# An antibody Fv against a DinI-like protein

A tryptophan near the end of a helix was the landmark of this site, with hydrophobic residues and acidic side chains for neighbours. It belonged to our target, a DinI-like family protein from Enterobacterales. Every structure and outcome here was computed, and none was measured.

The target sequence: MLNIDIKFTERDIQGMPKGSMSALEKEIIKKIGIRYSDMILRVRKSSSQGINISGVKGEEKKQVMKAIEKIWEDDSWLPL

The starting Fv: VH: QVQLKESGPGLVAPSQSLSITCTVSGFSLLLYYVNWVRQPPEKGLEWLGMIGPSGTTTYNSALKSRLSITKDNSKSQVFLKMNSLQTDDTARYYCAMKVMLTAFDYWGQGTLVTVSA VL: NIMMTQSPSSLAVSAGEKVTMSCKSSQSLLNPNSGRNRLAWYQQKPGQSPKLLIYWASTRYSGVPDRFTGSGSGTDFTLTINSVQTEDLAVYYCHQYYDGHTFGGGTKLEIK

Structure prediction before any mutation:
């Protein structure tokens, strides 16, 4: 079972367009959730920032990280 | 609290190599891009290259034959190496961080590197 | 290899005046997929690191005063400071992040 936990600080959130965390959650479900239909995803505010990917290993984990990186590089899903 | 701090040699002789370390605290190199930018004294900013969350690198095409960017995620460190230094490589060298959605929103204080015979 | 040209190279104004500065790119910075221009503006005060002001050509970064306004699209971009304050003494740089990264040569703002 794939688990993705993405944490942003208040400062990170203030540097993004309003609604960006909800938009990121939807985009990850759209791009990654199709292959991992039972995926657990959290995109949340925290006192520290980070990303944790668990429930997959080796090359499969690498491919999930690359898919997330492609989402990072694309500004088409971000709110106006 | 997010911080970037550059550490470099200060003075380097011509034809030698430069090594600079960017130490990052308060964020994960698995989430952000780190960029290297330099600024010669009283001149503008020049982008050198970057390293992404997956370790993919991209370089300024004019400089790429002399540059290498690597990182150690466990130590939260990014490394810049530049070969074949000349006096016009004298500059303040910055590391700067890009949130995935924006331009460079965090910058170190920079470290001055002087290339002198 | 997108070239960035800023003008003027320097200017001086009195506090409270409106300032406009130009940034032009050799290629369009408009991402057709998102409709966004991949253009940023930075402020660098003397002895300090650059500070992000504007991204996507017109989106103000968090904490940036609303007197700073970015505008333009494609190849022609403008930074406007509607009522210059004494603390706005700096060099202002534009930055393209459409293909690689290129900074403009800067516009130095002085306060009379």
């Amino acid at each position: 079972m794939l688990n993705i936990d993405i944490k942003f600080t208040e400062r990170d959130i203030q540097g993004m367009p309003k609604g960006s965390m909800s938009a990121l959650e939807k985009e990850i479900i759209k791009k990654i959730g199709i292959r991992y239909s039972d995926m657990i995803l959290r995109v949340r505010k925290s006192s520290s920032q980070g990303i944790n990917i668990s429930g997959v290993k080796g090359e499969e984990k690498k491919q999930v990280m690359k898919a997330i990186e492609k989402i990072w590089e694309d500004d088409s899903w971000l709110p106006l | 609290q997010v911080q970037l701090k550059e550490s470099g040699p200060g003075l380097v002789a011509p034809s030698q190599s430069l090594s600079i370390t960017c130490t990052v605290s308060g964020f994960s190199l698995l989430l952000y891009y780190v960029n290297w930018v330099r600024q010669p004294p009283e001149k503008g900013l020049e982008w050198l290259g970057m390293i992404g969350p997956s370790g993919t690198t991209t370089y300024n095409s004019a400089l790429k034959s002399r540059l290498s960017i690597t990182k150690d995620n466990s130590k939260s460190q990014v490394f810049l190496k530049m070969n074949s230094l000349q006096t016009d490589d004298t500059a303040r060298y910055y590391c700067a961080m890009k949130v995935m959605l924006t331009a460079f929103d965090y910058w170190g204080q920079g470290t001055l590197v002087t290339v002198s015979a | 290899n997108i070239m960035m040209t800023q003008s003027p190279s320097s200017l001086a104004v009195s506090a409270g005046e409106k300032v406009t500065m130009s940034c032009k790119s050799s290629q369009s910075l408009l991402n057709p997929n998102s409709g966004r221009n991949r253009l940023a503006w930075y402020q660098q005060k003397p002895g300090q690191s650059p500070k992000l002001l504007i991204y996507w050509a017109s989106t103000r970064y968090s904490g940036v005063p609303d007197r700073f306004t970015g505008s333009g699209s494609g190849t022609d971009f403008t930074l406007t400071i509607n009522s210059v304050q004494t603390e706005d003494l700096a060099v202002y740089y534009c930055h393209q992040y459409y293909d690689g990264h290129t900074f403009g040569g800067g516009t130095k703002l002085e306060i009379k």

Numbering ran sequentially along each chain. I'll call binder residues heavy or light, and all others belong to the target.

At the start, heavy L31 and heavy M100 lay against that tryptophan, W72. Heavy CDR2 met E69, while the light chain gathered around D75. A script chose the swaps, always making them on the best design so far, which I'll call the reference.

## Around D75 and W72

Design 1 combined heavy D105I with light R36T. The aspartate, in CDR3, had no lasting contact with the target. The arginine, in CDR1, hydrogen-bonded to the backbone of D75, L78 and P79 and leaned on L78.

With these swaps, the complex was predicted to be less stable. No reliable pose emerged, so contacts could not explain the result, although threonine was plausibly too short to replace arginine's bonds.

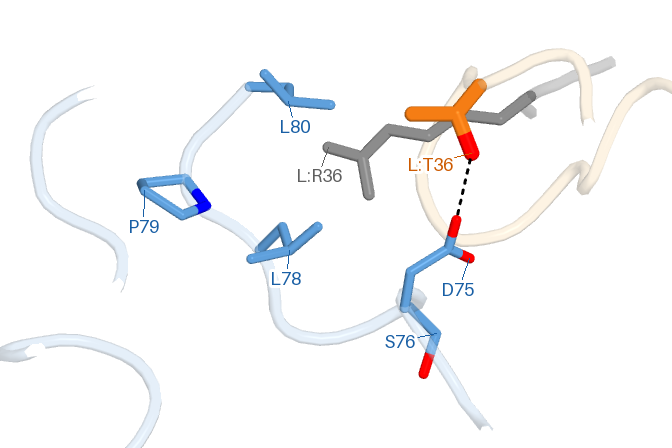
Light R36T near target D75, L78 and P79, with the old side chain gray, the new one orange and target residues blue. The close-ups each come from a single predicted structure, whose polar contacts are dashed; the description keeps to bonds found in a majority of the models.

Design 2 made heavy L31H, heavy D105F and light Y61W. Of the old residues, only the CDR1 leucine engaged the target steadily, resting on G50 and W72 with a backbone hydrogen bond to W72.

Following these swaps, predicted binding was reduced, and the starting Fv remained the reference. The pose was again uncertain. Polar histidine may have suited W72 poorly, but no swap could be singled out.

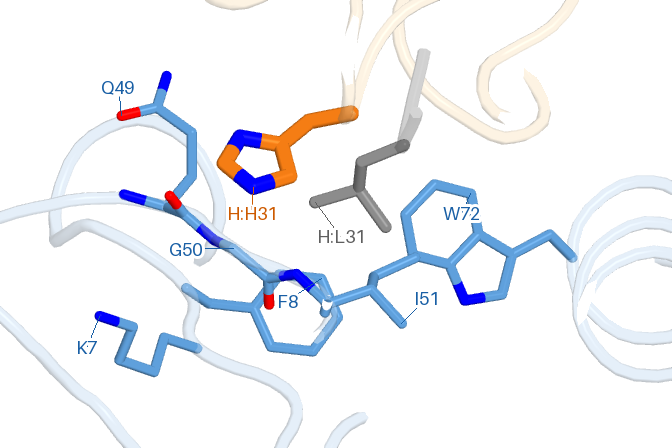
Heavy L31H beside target F8, G50, I51 and W72.

Design 3 paired heavy M100F with light R36K. The methionine, in CDR3, touched F8, W72 and W77, while the arginine held the backbone of the target's C-terminal loop.

This variant probably bound better, by the prediction, and became the reference. Phenylalanine kept methionine's partners and added M16, L24 and L78. Lysine retained the bonds to D75 and L78, though not P79. Light Y55 gained P17, and heavy Y33 lost its packing against E73. The ring likely filled the hydrophobic pocket more completely, but the credit belonged to the pair.

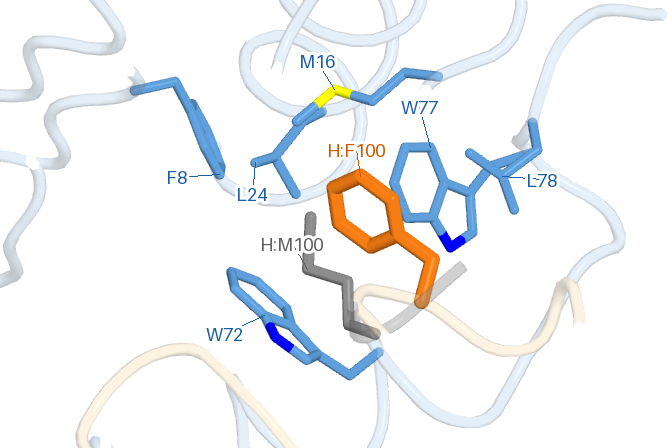
Heavy M100F among target F8, M16, L24, W72, W77 and L78.

## The E69 helix and its flanks

Design 4 brought heavy P53I, heavy S54A and light N33Y. In heavy CDR2, the proline rested on E69 and the serine hydrogen-bonded to it. The asparagine only grazed S76.

For this variant, the computed affinity improved greatly, and all three swaps were carried forward. Isoleucine spread across M65, I68, E69 and W72, alanine met M65, K66 and E69, and both made backbone hydrogen bonds to E69. Heavy Y33 also bonded to the E69 backbone and regained its E73 packing. Since light Y33 still only grazed S76, covering the helix's nonpolar surface seemed the likelier explanation, though it was not tested alone.

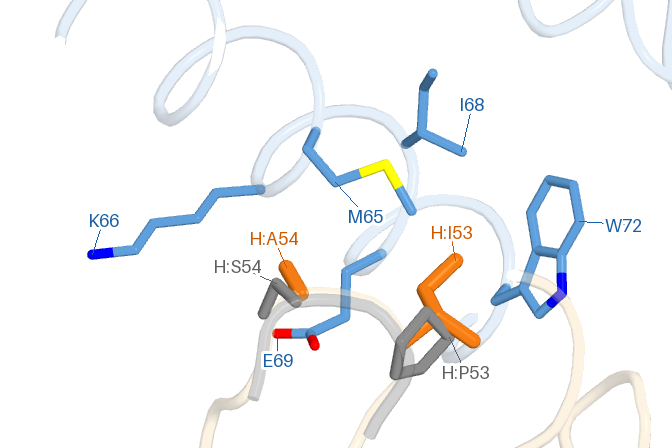
Heavy P53I and S54A against target M65, K66, I68, E69 and W72.

Design 5 made heavy L30V and light K36I. The leucine, in CDR1, touched I51 and M65. The lysine bonded to the backbone of D75 and L78 and lay against D75 and L80.

Our model suggested that the pair severely hindered recognition. Valine touched G50 and I51 but missed M65. Isoleucine kept lysine's packing without its hydrogen bonds, and heavy CDR3 lost its L24 contact and a backbone bond to W72. Leaving the target's backbone carbonyls without a donor was a plausible cost.

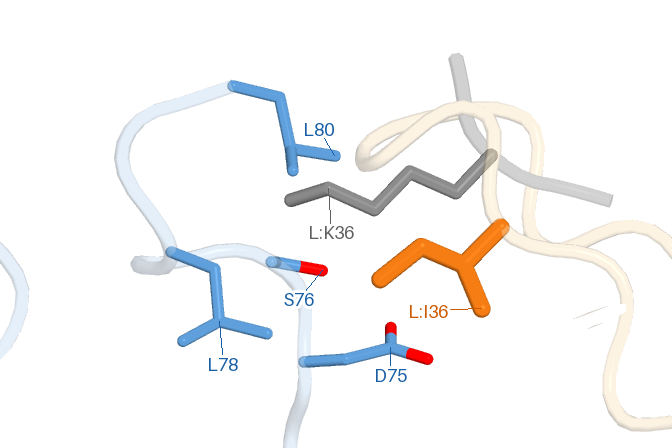
Light K36I beside target D75, S76, L78 and L80.

Design 6 combined heavy L30T with light R38Q. The leucine spanned I51 and M65, and the CDR1 arginine formed a salt bridge with D75.

Note that these swaps were expected to weaken the complex. Threonine traded packing for a hydrogen bond to the I51 backbone. Glutamine offered D75 only a neutral hydrogen bond, while light N31 lost its bond to that aspartate and light K36 its packing there. I suspect that D75 missed the positive charge.

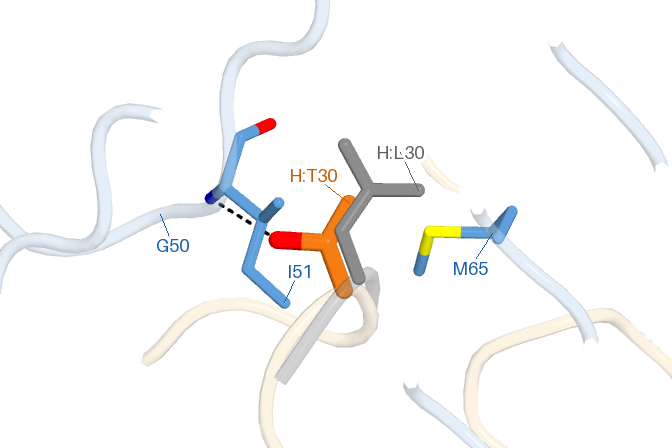
Heavy L30T near target G50, I51 and M65.

Design 7 made heavy S28N and heavy A54D. The CDR1 serine bonded through its backbone to Q49, and the alanine sat against M65, K66 and E69.

Once the binder acquired these swaps, the modelled complex was far less stable. Asparagine preserved the Q49 bond. Aspartate, however, brought a negative charge close to E69 and gave up the backbone bond, along with M65 and K66. Heavy I53 also lost I68. Repulsion between the carboxylates was the natural suspect.

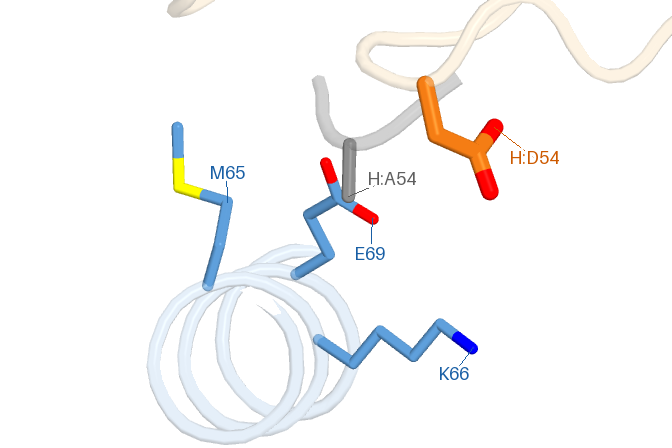
Heavy A54D facing target M65, K66 and E69.

## Along Q49, I51 and M65

Design 8 paired heavy S28L with light Y61F. The serine had its backbone bond to Q49, and the tyrosine, in CDR2, just brushed G15.

Following these swaps, computed binding was reduced. Leucine made only glancing contact with Q49, and phenylalanine still brushed G15. Heavy L31 lost G50, and heavy F100 lost L24. The bulkier leucine may have shifted its loop enough to break the Q49 bond.

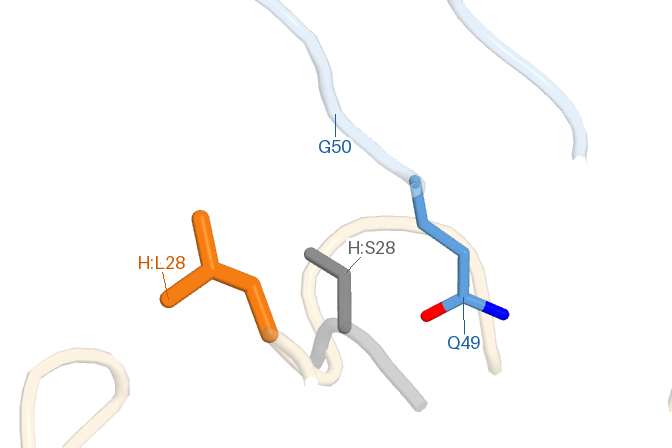
Heavy S28L next to target Q49 and G50.

Design 9 brought heavy L30I and light S34G. The leucine touched I51 and M65, while the CDR1 serine hydrogen-bonded to D75 and nestled against D75 and S76.

This variant probably bound worse, according to the model. Isoleucine kept I51 but not M65, and glycine was left with a faint touch on S76. Removing a hydroxyl from the network around D75 was a likely contributor.

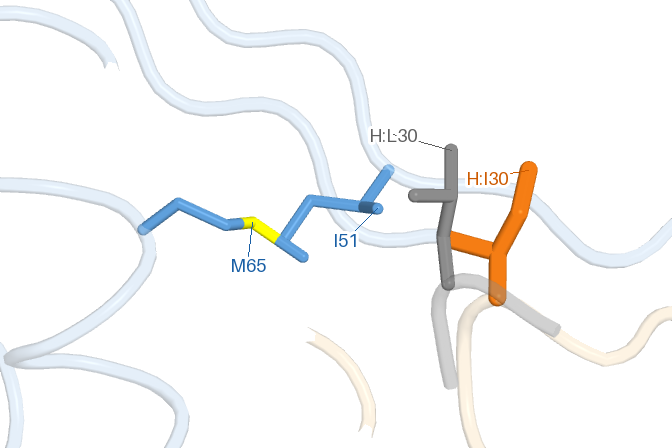
Heavy L30I with target I51 and M65.

Design 10 made heavy F27L and heavy A54V. The CDR1 phenylalanine lay against R11 and Q49, and the alanine against M65, K66 and E69.

For this variant, predicted affinity declined, so design 4 remained the reference. Leucine lost R11, valine lost K66, heavy I53 slipped off M65, and heavy Y33 lost its bond to E69. Branched valine may have crowded the helix, though the missing aromatic ring could have mattered as much.

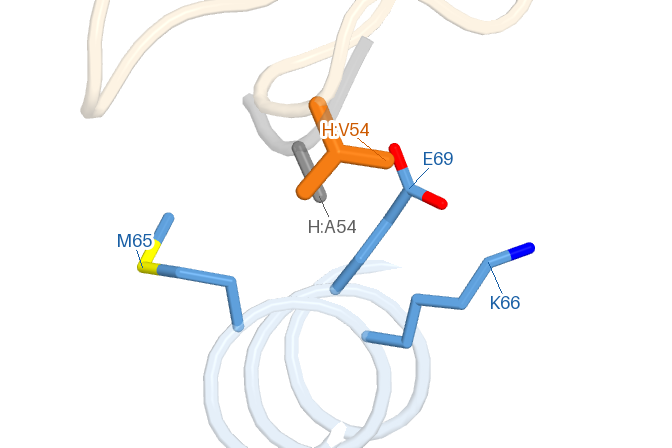
Heavy A54V against target M65, K66 and E69.

## Heavy CDR3 and its neighbours

Design 11 combined heavy V99L and heavy A103G, both in CDR3. The valine made a backbone hydrogen bond to W72, and the alanine had no regular partner on the target.

Our model suggested that the pair enhanced recognition, and it became the reference. Leucine kept the bond and reached F8, while glycine stayed out of contact. Heavy L101 gained D75, heavy T102 gained P17 and heavy T56 bonded to K66, although heavy F100 lost L24 and heavy L101 its backbone bond to W72. Longer reach, a more pliable loop, or both could have helped.

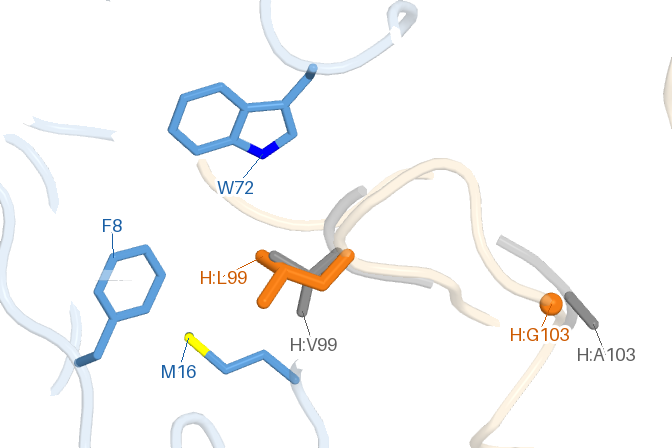
Heavy V99L and A103G with target F8, M16 and W72.

Design 12 made heavy L30T, heavy L101R and heavy D105Q. Heavy L30 touched I51 and M65, heavy L101 now lay on E73 and D75, and the aspartate had no steady partner.

These swaps were expected to leave the complex about as strong as before, and they were not kept. Arginine formed a salt bridge with E73, as did heavy K98. Threonine bonded to the I51 backbone and glutamine to that of G15, while heavy T102 lost P17. The new polar bonds may merely have repaid the lost packing and the cost of shedding water.

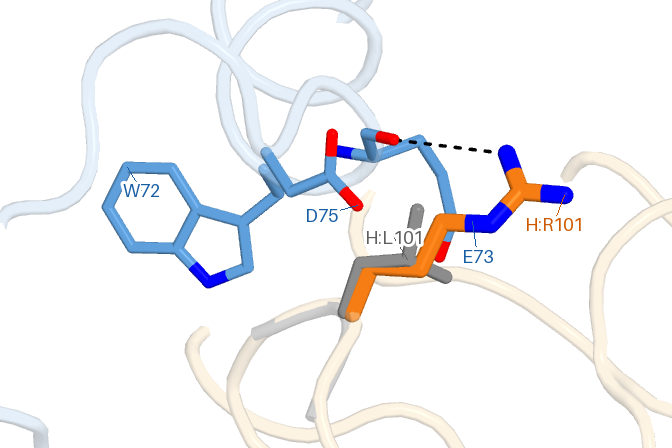
Heavy L101R near target W72, E73 and D75.

Design 13 paired heavy Y33W with heavy L101Q. The CDR1 tyrosine rested on W72 and E73 and hydrogen-bonded to E73 and the E69 backbone. The leucine touched E73 and D75.

With these swaps, the complex was predicted to be about as stable as before, and the reference stood. Tryptophan touched only E69, glutamine touched only E73, and heavy L99 lost its bond to W72. Light K36 gained packing on L78, but the contacts did not really explain why the losses were tolerated.

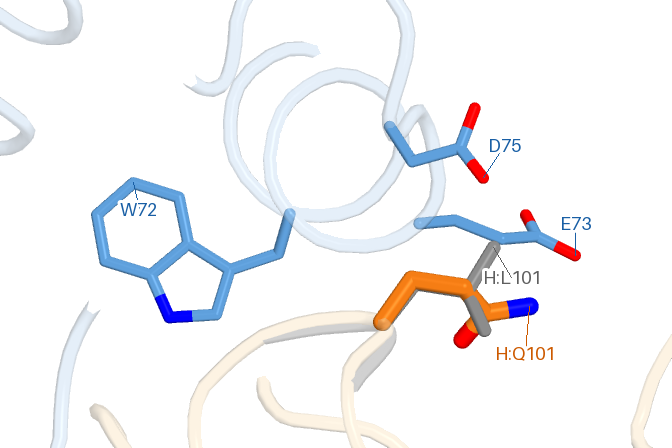
Heavy L101Q beside target W72, E73 and D75.

Design 14 brought heavy L30T, heavy T102L and light T59V. Heavy L30 spanned I51 and M65, heavy T102 touched P17, and light T59, in CDR2, made no lasting contact.

Following these swaps, modelled binding was essentially unaltered, so none was retained. The new threonine bonded to the I51 backbone, leucine kept P17, and valine found no partner. Heavy F100 regained F8 and L24, perhaps offsetting the bonds lost from heavy Y33 to E69 and from heavy L99 to W72.

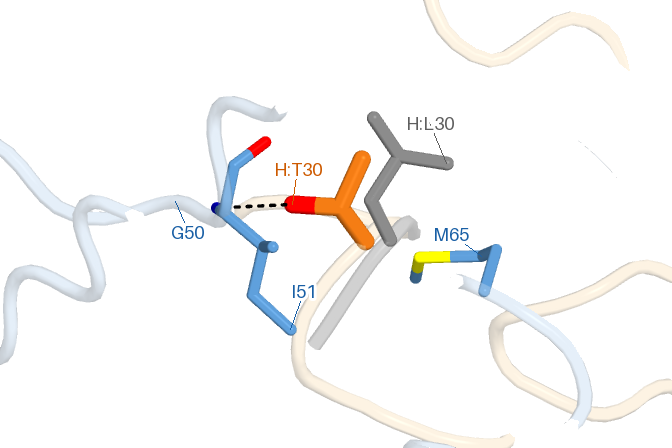
Heavy L30T alongside target G50, I51 and M65.

Design 15 combined heavy L30T, heavy L101R and light L30F. Heavy L30 touched I51 and M65, heavy L101 touched E73 and D75, and light L30, in CDR1, had no consistent contact.

This variant probably bound about equally, by the prediction, and the reference stayed. The I51 backbone bond and the E73 salt bridges reappeared, while phenylalanine remained unengaged. Heavy T102 lost P17, and heavy L99 its W72 bond. Again, gains and losses seemed to cancel.

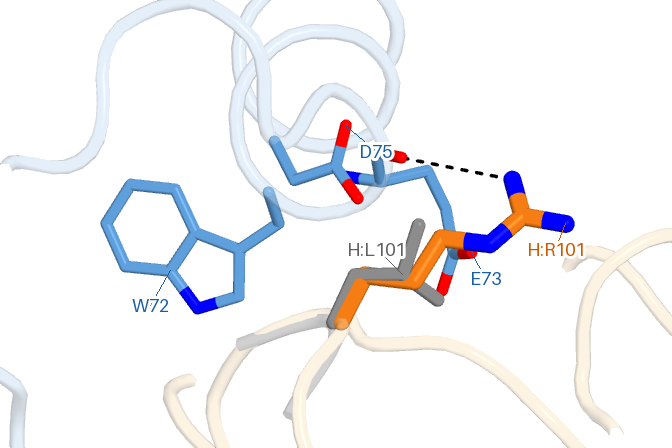
Heavy L101R with target W72, E73 and D75.

## The whole interface

The best overall was design 11, predicted to bind far better than the start, with a confidently modelled interface. It carried heavy P53I, S54A, V99L, M100F and A103G, together with light N33Y and R36K.

Its sequence: VH: QVQLKESGPGLVAPSQSLSITCTVSGFSLLLYYVNWVRQPPEKGLEWLGMIGIAGTTTYNSALKSRLSITKDNSKSQVFLKMNSLQTDDTARYYCAMKLFLTGFDYWGQGTLVTVSA VL: NIMMTQSPSSLAVSAGEKVTMSCKSSQSLLNPYSGKNRLAWYQQKPGQSPKLLIYWASTRYSGVPDRFTGSGSGTDFTLTINSVQTEDLAVYYCHQYYDGHTFGGGTKLEIK

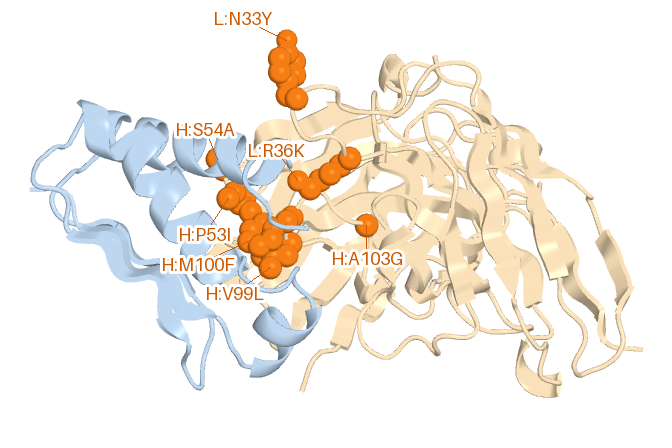
The whole final complex, with the target pale blue, the binder pale orange and side chains that differ from the start as orange spheres.

So what did this target want? The swaps always came in groups, so each preference is an inference. Around W72, the predictions favored hydrophobic bulk: an aromatic ring at heavy 100, leucines at heavy 31 and 99, and isoleucine at heavy 53. Beside E69, they favored a small, uncharged residue at heavy 54.

Around D75, they favored hydrogen-bond donors and positive charge, supplied by light N31, S34, K36 and R38. Near Q49, they favored keeping heavy F27 and S28. Heavy 101 was more permissive, and threonine at heavy 30 was tolerated in several combinations, but added polar bonds there brought no net predicted gain.

The changes to avoid, on these predictions, were an acid or a branched side chain at heavy 54, the removal of donors or charge around D75 and, less certainly, a large hydrophobic residue at heavy 105.